# Design review: a minibinder for endoribonuclease YbeY

The target is endoribonuclease YbeY from the Parcubacteria group.

Target sequence: MVVRSLDRRLARYEKPLRRTAEGFFKFHHMSKEIEIYLVNSSQMRRLNFKYRGVDKPTDVLAVESLKFPGEEDFLGEVYLNPSFLKSKPYDIHYILVHGLLHLLGFTHQKKGDNMKMEKREKEVLKWLEHRY

Starting binder sequence: MDVDDFFEESEATEPIRKLLRELYKEVKKNGSKEEALKELFKRVAEFKKKYPPTKSQIRAILRFIKWLLA

Backbone model:
């Protein structure tokens, strides 16, 4: 598992987010590889434009890995923008769990999918509180 | 985006830099993303045999390909 800041001012998030991601995979009984990047709003805007065609920053971007032979255990990357969350009712840990669920294939495309994701997000975060 | 955006400085070896230039040229040549991806994977697989990358290096190469084709 990689947790790395692409902006030195965000390095303080690395250790707590590593703990959350490790707990997420322990909760789900999974041995998968992931990369988590902390980015500023300018970096996120470029990523969001390149991958989604939206020239705006956002809070989280989950990008699925390419299916390269020998790398089947690699899910992909989650990009997190902490500065976007200052005016939001949720924190960096919640949005990390949200991004990881997207990489596992949870979607918003069917009725009830949002409820399943929100329920799972709350379960993971509640479980992490009791362990840490 | 620059090669250095995908690798830590010590990980972007000269063989890897040469590979990335070849991948970039290959993308410019191909007409479809699916055909380009197949050729890029072939080149990475051949590179891996001759210059076995670390896990970090192979994932950075794959991120670069993802960026090229996005």
């Amino acid at each position: 598992m990689v947790v790395r800041s692409l902006d030195r001012r965000l390095a303080r998030y690395e250790k707590p987010l590593r703990r959350t991601a490790e707990g997420f995979f322990k909760f789900h009984h999974m041995s998968k590889e992931i990369e988590i990047y902390l980015v500023n709003s300018s970096q996120m805007r470029r990523l969001n434009f390149k991958y989604r065609g939206v020239d705006k920053p956002t809070d989280v971007l989950a990008v699925e890995s390419l299916k390269f032979p020998g790398e089947e255990d690699f899910l992909g990357e989650v990009y997190l923008n902490p500065s976007f969350l200052k005016s939001k009712p949720y924190d960096i840990h919640y949005i990390l769990v949200h991004g990881l669920l997207h990489l596992l294939g949870f979607t918003h495309q069917k009725k009830g999918d949002n409820m399943k994701m929100e329920k799972r997000e709350k379960e993971v975060l509640k479980w992490l509180e009791h362990r840490y | 985006m620059d090669v250095d955006d995908f690798f830590e400085e010590s990980e972007a070896t000269e063989p890897i830099r040469k590979l990335l230039r070849e991948l970039y040229k290959e993308v410019k040549k191909n007409g479809s993303k699916e055909e380009a991806l197949k050729e890029l994977f072939k080149r990475v697989a051949e590179f891996k045999k001759k210059y076995p990358p670390t896990k970090s290096q192979i994932r950075a190469i794959l991120r670069f390909i993802k960026w090229l084709l996005a």

All structures and effects on binding described here are computed predictions, not measurements.

## Variant 1

F41W and W67F exchange binder aromatics that lie against target L66, K67 and F68, and L47, K50 and Y51, respectively. I58T alters a contact with target E71, and R59V removes salt bridges to E33 and E71.

Predicted binding is far weaker than for the starting design, which stays the running best. No reliable pose emerges. Lost charge pairing and disturbed aromatic packing are both plausible causes.

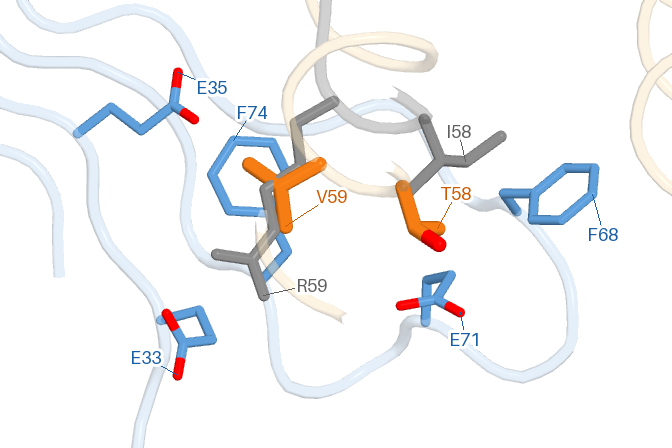
R59V and I58T near target E33, E71 and F74, with old side chains gray, new ones orange and target residues blue. The close-ups each come from a single predicted structure, whose polar contacts are dashed; a bond that most other predictions lack is treated as absent in the text.

## Variant 2

L37W, K66W and A70I enlarge binder residues that touch target L66, Y51 or both; the lysine also pairs with target E77. R59H replaces the arginine bridging target E33 and E71.

The result is much weaker predicted binding, with no dependable placement of the binder. Two tryptophans may crowd the area around target L66.

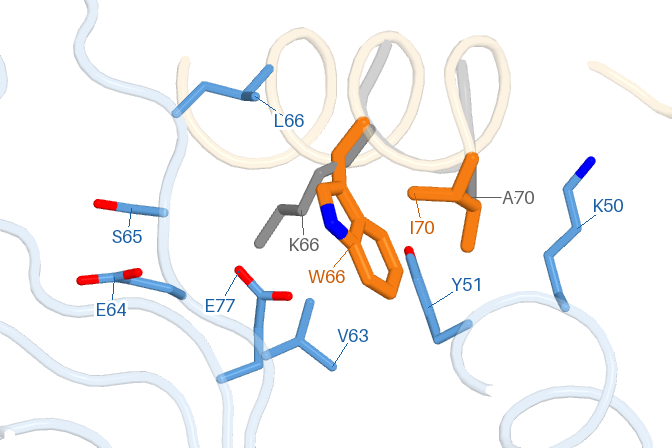
K66W and A70I, overlaid on the earlier pose, near target K50, Y51, L66 and E77.

## Variant 3

F41S and V44I change binder residues resting on target F68. K55H replaces a salt-bridge partner of target E71, and W67M removes the ring lying against target L47, K50 and Y51.

Predicted binding weakens sharply, and the bound arrangement is uncertain. Giving up two aromatic side chains probably sacrifices too much hydrophobic contact.

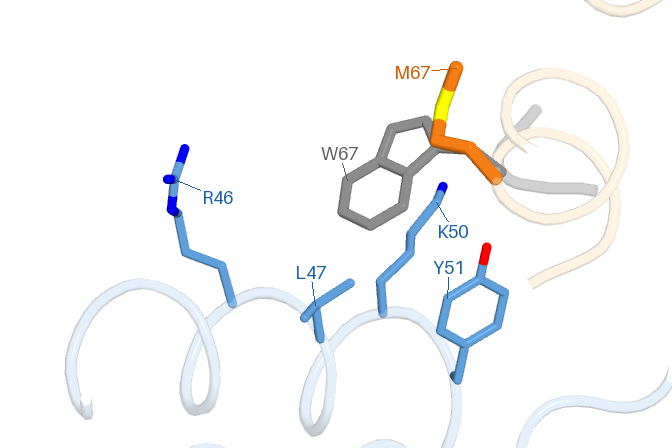
W67M, overlaid on the earlier pose, beside target L47, K50 and Y51.

## Variant 4

V44F, A45W and L62Y put aromatics around target F68, which binder V44 and L62 contact and A45 only grazes. R63M removes a salt bridge to target E35 and a hydrogen bond to Y37.

This variant is predicted to bind far more weakly. Without a trustworthy pose, possible crowding at target F68 cannot be separated from the loss of polar contacts.

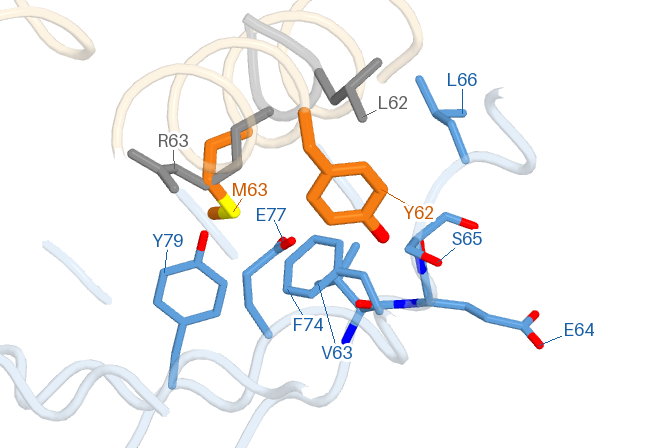
R63M and L62Y, superposed on the earlier pose, near target L66, F74 and E77.

## Variant 5

K55L, R63M and K66T neutralize the binder's partners for target E71, E35 and E77, respectively. L62V shortens a side chain touching target F68 and E71.

Predicted binding is much weaker, and the complex is poorly defined. Removing so much positive charge likely makes a poor match for these target glutamates.

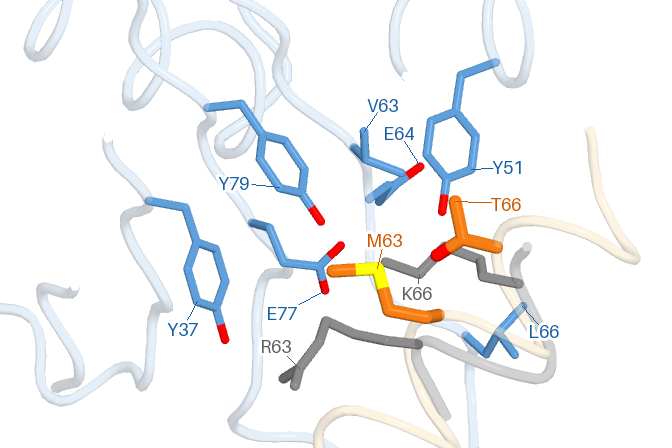
R63M and K66T, superposed on the earlier pose, near target Y37, E64 and E77.

## Variant 6

F41L and V44A trim the binder's contacts with target F68. R59H and K66Q replace residues that form salt bridges, the first with target E33 and E71, the second with E77.

Far weaker predicted binding follows, with no clear docking position. Reduced packing and reduced charge could each contribute, but no mutation is isolated.

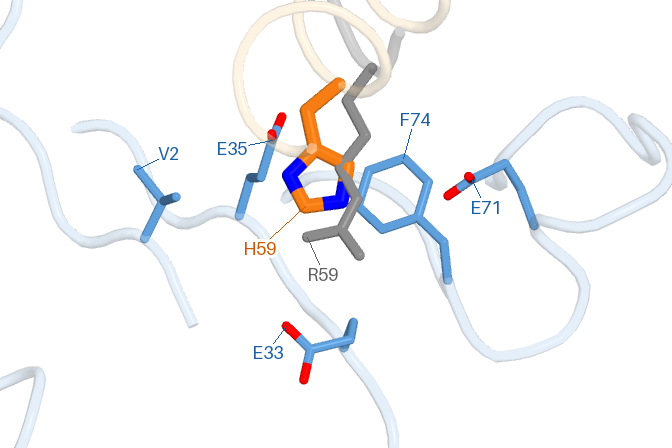
R59H, placed on the earlier pose, near target E33, E71 and F74.

## Variant 7

D4F, T13S and V27A alter binder residues in the first two helices that make no lasting target contact. V44A shortens a third-helix residue touching target F68.

Predicted binding is far weaker, and no pose is reliable. The original contacts do little to explain so large a loss; an effect on the binder's own fold is possible.

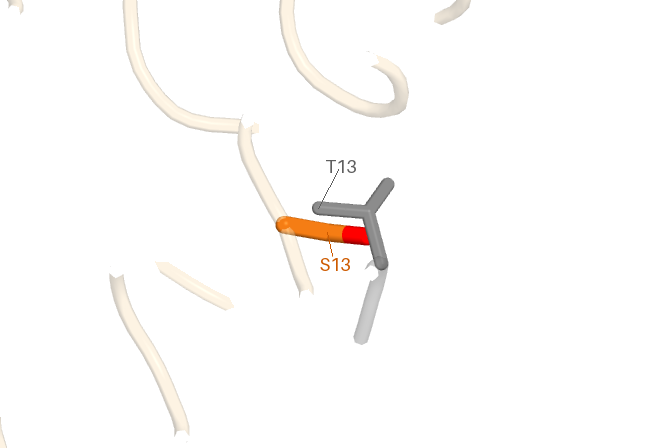
T13S, placed on the earlier pose, with no target residue close enough to draw.

## Variant 8

R63M and K66V put hydrophobic side chains where the binder pairs with target E35 and E77. L68I changes a residue that grazes target K50, and A70G removes a methyl group beside target K50 and Y51.

Predicted binding falls steeply, leaving the pose unresolved. As in variant 5, nonpolar residues at binder positions 63 and 66 may leave the target's polar groups unsatisfied.

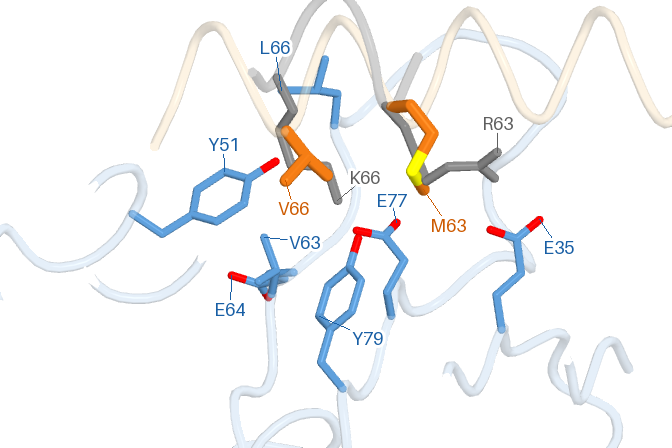
R63M and K66V, overlaid on the earlier pose, near target E35, E64 and E77.

## Variant 9

R59L removes the binder's salt bridges to target E33 and E71 at that position, and L62H makes a contact with target F68 more polar. L68R and A70G change residues next to target K50.

The variant has much weaker predicted binding and no convincing pose. Leucine may suit the acidic patch poorly, and the new arginine could repel target K50.

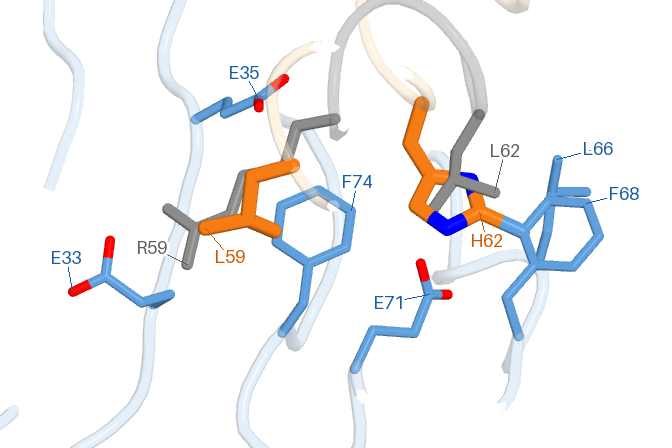
R59L and L62H near target E33, F68, E71 and F74.

## Variant 10

E8D shortens the binder's salt-bridge partner for target R4, and Y24E lies outside the interface. F41A removes the ring against target L66, K67 and F68, while I58F enlarges a residue touching target E71.

Predicted binding is weaker, so the starting design remains the running best. Binder D8 hardly reaches target R4, and A41 retains only target F68. Binder F58 adds contact with F68 and K55 gains a salt bridge to target E33, but these apparently do not offset the losses.

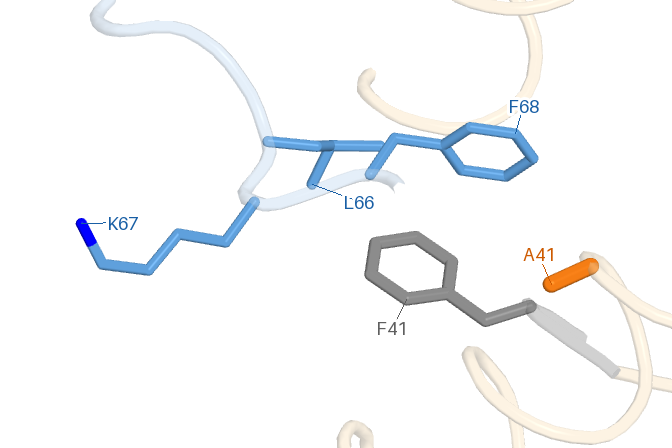
F41A beside target L66, K67 and F68.

## Variant 11

V44M lengthens a binder residue on target F68, and L68Y enlarges one that skims target K50. R59Q and K66H replace the partners of target E33 and E71, and of E77, respectively.

Binding is predicted to be far weaker, with no settled arrangement. Added bulk or lost charge may be responsible, though neither is tested alone.

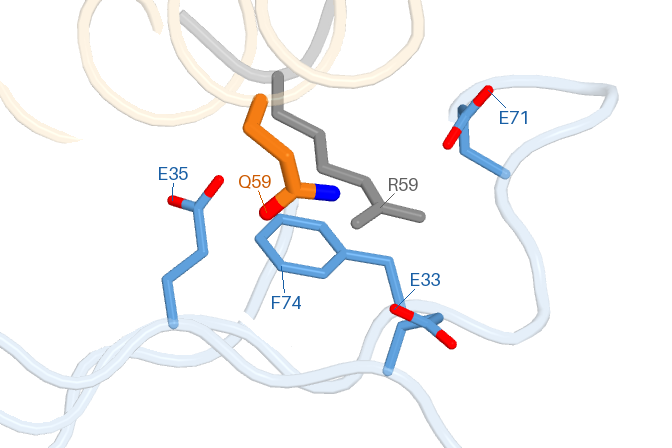
R59Q, superposed on the earlier pose, near target E33, E71 and F74.

## Variant 12

E8D and I58L are conservative changes to binder residues touching target R4 and E71, respectively. I65W and K66W enlarge neighbors that both lean on target L66.

Predicted binding is much weaker, and the binder cannot be placed with confidence. As in variant 2, paired tryptophans may be too bulky for this stretch of the target.

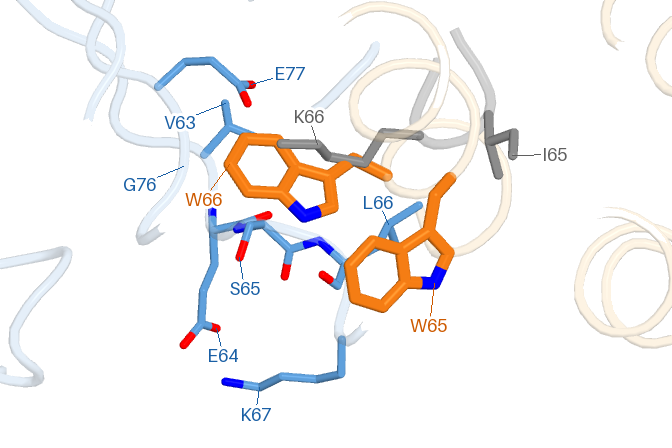
K66W and I65W, placed on the earlier pose, near target E64, L66 and E77.

## Variant 13

L37K and V44A change binder residues touching target L66 and F68, respectively. R59H replaces the arginine bridging target E33 and E71. K66N shortens the lysine that touches target Y51, V63 and L66, pairs with E77 and hydrogen-bonds to the E64 backbone.

Predicted binding is stronger, and all four mutations pass into the new running best. Binder N66 keeps the backbone hydrogen bond and the contact with target L66. Binder H59 lies against target E33 and F74 and hydrogen-bonds to E71. Elsewhere on the binder, A44 still reaches target F68, K37 leaves the interface, and K48 gains a salt bridge to target E71, which may help replace those lost.

Variant 6 also carries V44A and R59H, so the contrast lies in keeping F41, having asparagine rather than glutamine at 66, adding L37K, or some combination.

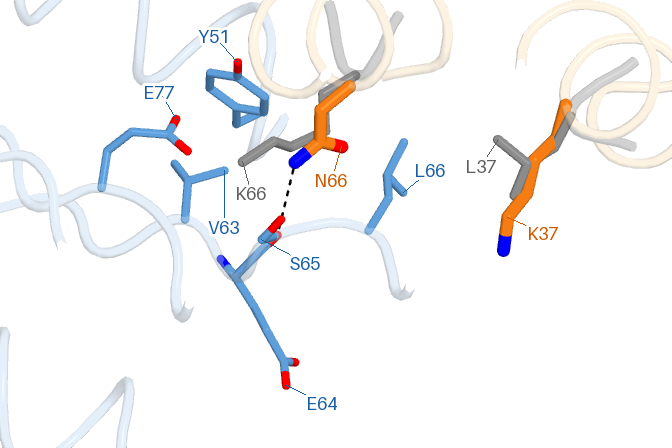
K66N and L37K near target Y51, E64, L66 and E77.

## Variant 14

M1F, E8W, A44W and I58Y all introduce aromatics. In the running best, M1 grazes target L47, while E8, A44 and I58 touch target R4, F68 and E71, respectively.

Predicted binding is far weaker, and no credible pose remains. Tryptophan may overfill the space beside target F68, consistent with the other variants that enlarge binder position 44, although each has further mutations.

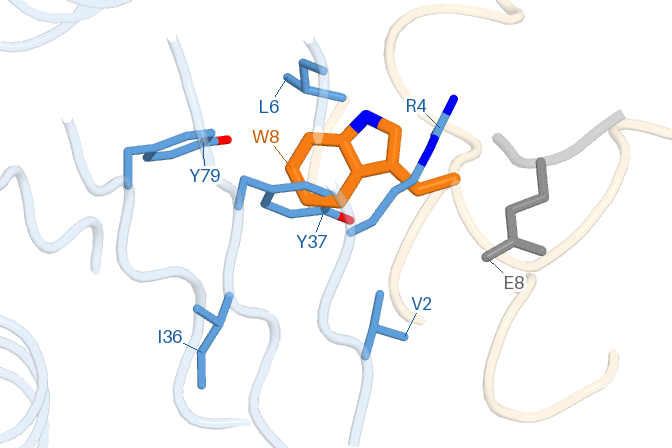
E8W, overlaid on the earlier pose, near target R4, L6 and Y37.

## Variant 15

D4L and F6L alter the binder's first helix, where D4 makes a backbone hydrogen bond with target R4 and F6 only brushes it. I58M changes a contact with target E71. R63K replaces the arginine engaging target E35, Y37 and E77.

Stronger predicted binding makes this the running best, with all four mutations carried forward. Binder L6 now nestles against target L6, Y37 and Y79, and binder M58 reaches target F68 as well as E71. Binder K63 preserves the bonds to target E35 and Y37 and also touches F74. Binder L4 has no lasting contact, and H59 loses its hydrogen bond to target E71. The added hydrophobic packing probably outweighs these losses, though no single mutation can take the credit.

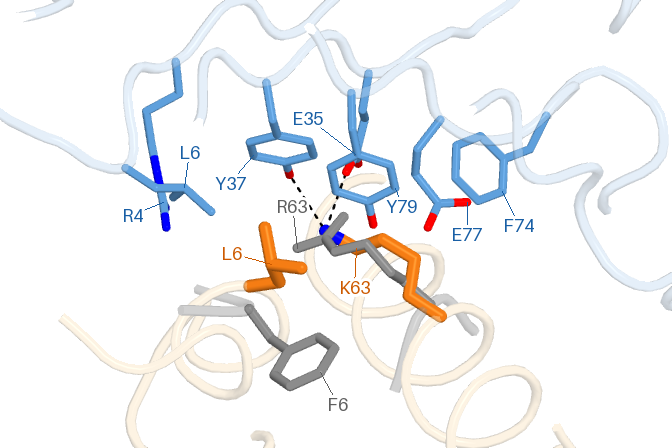
R63K and F6L near target L6, E35, Y37, F74 and Y79.

## Variant 16

D5Y changes a binder residue without steady contacts, and A45V one at the edge of target F68. K55Y removes a salt bridge to target E33, and H59Y enlarges the ring against target E33 and F74.

Predicted binding weakens greatly, and the pose becomes uncertain. Two tyrosines may fit poorly around target E33, adding bulk while removing a complementary charge.

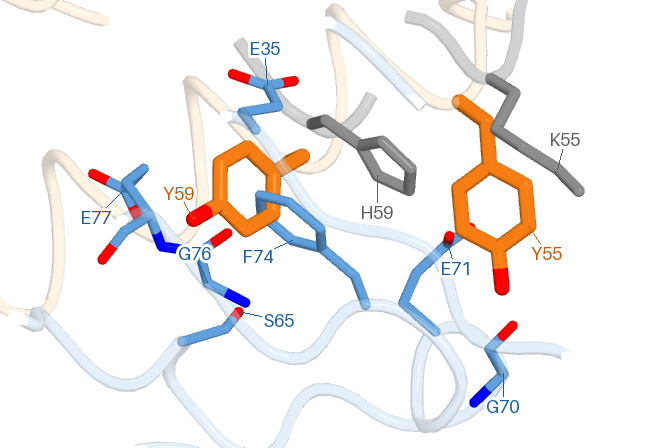
H59Y and K55Y, superposed on the earlier pose, near target E35, E71 and F74.

## Variant 17

M1S changes the binder residue making a backbone hydrogen bond with target Q43, and A12I lies off the interface. K63R and N66K restore the starting residues at sites bonded to target E35 and Y37, and to the E64 backbone, respectively.

Predicted binding is essentially unchanged, and the running best stands. Binder R63 keeps those bonds, K66 and E8 regain salt bridges to target E77 and R4, and S1 makes no steady contact. The extra salt bridges bring no net gain, perhaps because charged groups must shed water to pair.

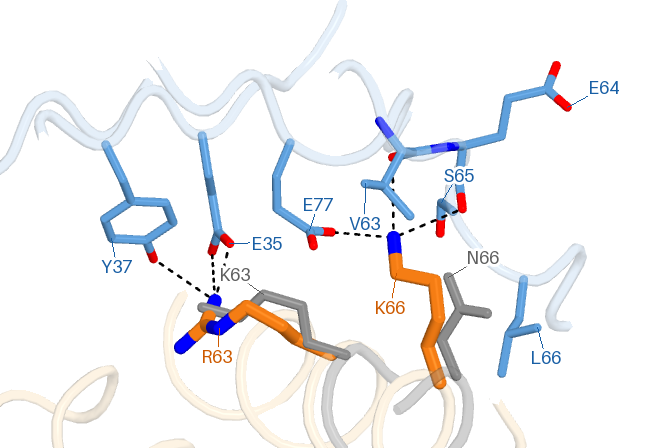
N66K and K63R near target E35, Y37, E64 and E77.

## Variant 18

F41P and L62V change binder residues lying against target F68. N66V replaces the residue hydrogen-bonded to the target's E64 backbone, and A70K adds a charge beside target K50 and Y51.

Much weaker predicted binding results, without a well-defined complex. Proline may disrupt the binder's third helix, and a valine side chain offers no hydrogen bond.

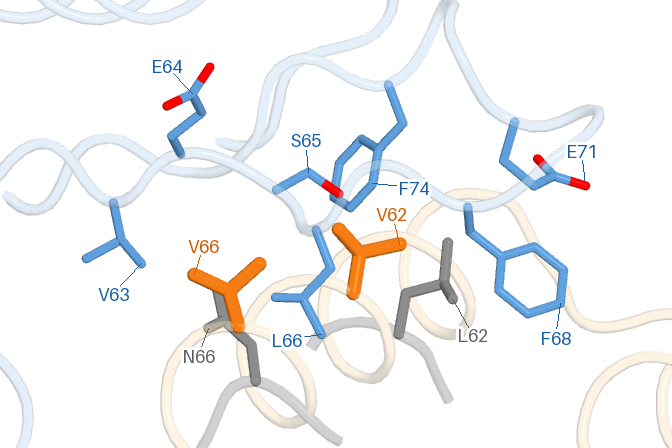
L62V and N66V, placed on the earlier pose, near target E64, L66 and F68.

## Variant 19

M1N replaces the binder residue bonded to target Q43, while V27R and R43K change residues with no lasting target contact. M58F swaps the side chain against target F68 and E71.

Predicted binding stays about the same, so these mutations are not kept. Binder F58 touches the same target residues, suggesting that either side chain fits. Binder H59 regains its hydrogen bond to target E71, but N1 makes no steady contact and binder L6 loses touch with target L6.

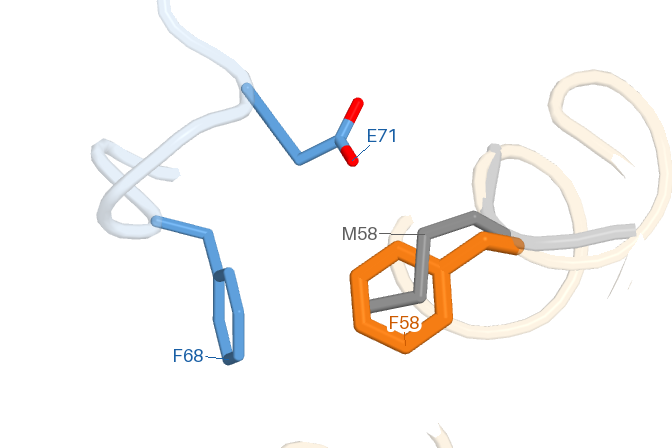
M58F beside target F68 and E71.

## The overall best design

Variant 15 is the overall best, with stronger predicted binding than the start and a confidently modelled interface. It carries L37K, V44A, R59H and K66N from variant 13, plus D4L, F6L, I58M and R63K.

Final binder sequence: MDVLDLFEESEATEPIRKLLRELYKEVKKNGSKEEAKKELFKRAAEFKKKYPPTKSQMHAILKFINWLLA

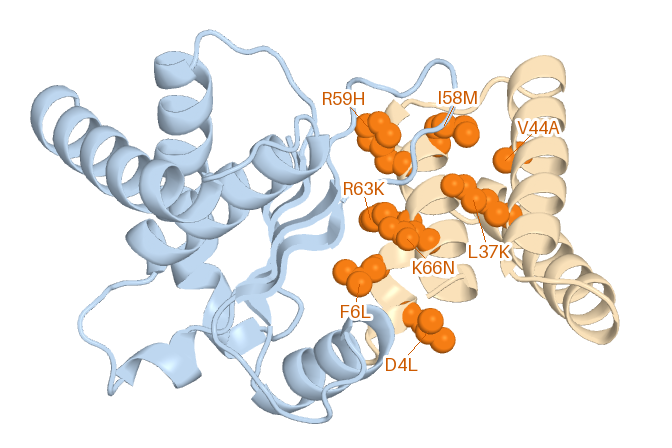
The whole final complex, with the target pale blue, the binder pale orange and side chains that differ from the start as orange spheres.

## What this target wants from a binder

The predictions favor hydrophobic cover for the target loop containing L66 and F68, supplied by binder F41, A44, M58, L62 and I65; phenylalanine also appears acceptable at 58. Binder W67 and A70 cover target K50 and Y51, and leucine at binder position 6 reaches target L6, Y37 and Y79. Near the N-terminus, binder D2 pairs with target R46, and V3 touches target Q43 and L47.

They also favor positive partners for the target's glutamates: binder K48 for E71, K55 for E33, and lysine or arginine at 63 for E35. Histidine or arginine suits binder position 59, and asparagine or lysine at 66 supplies the hydrogen bond to the target's E64 backbone.

The predictions disfavor variants that replace binder F41, L62 or W67, enlarge position 44, or put nonpolar or aromatic residues at 63 or 66. Because every variant combines four mutations, these are patterns across combinations rather than isolated effects of single residues.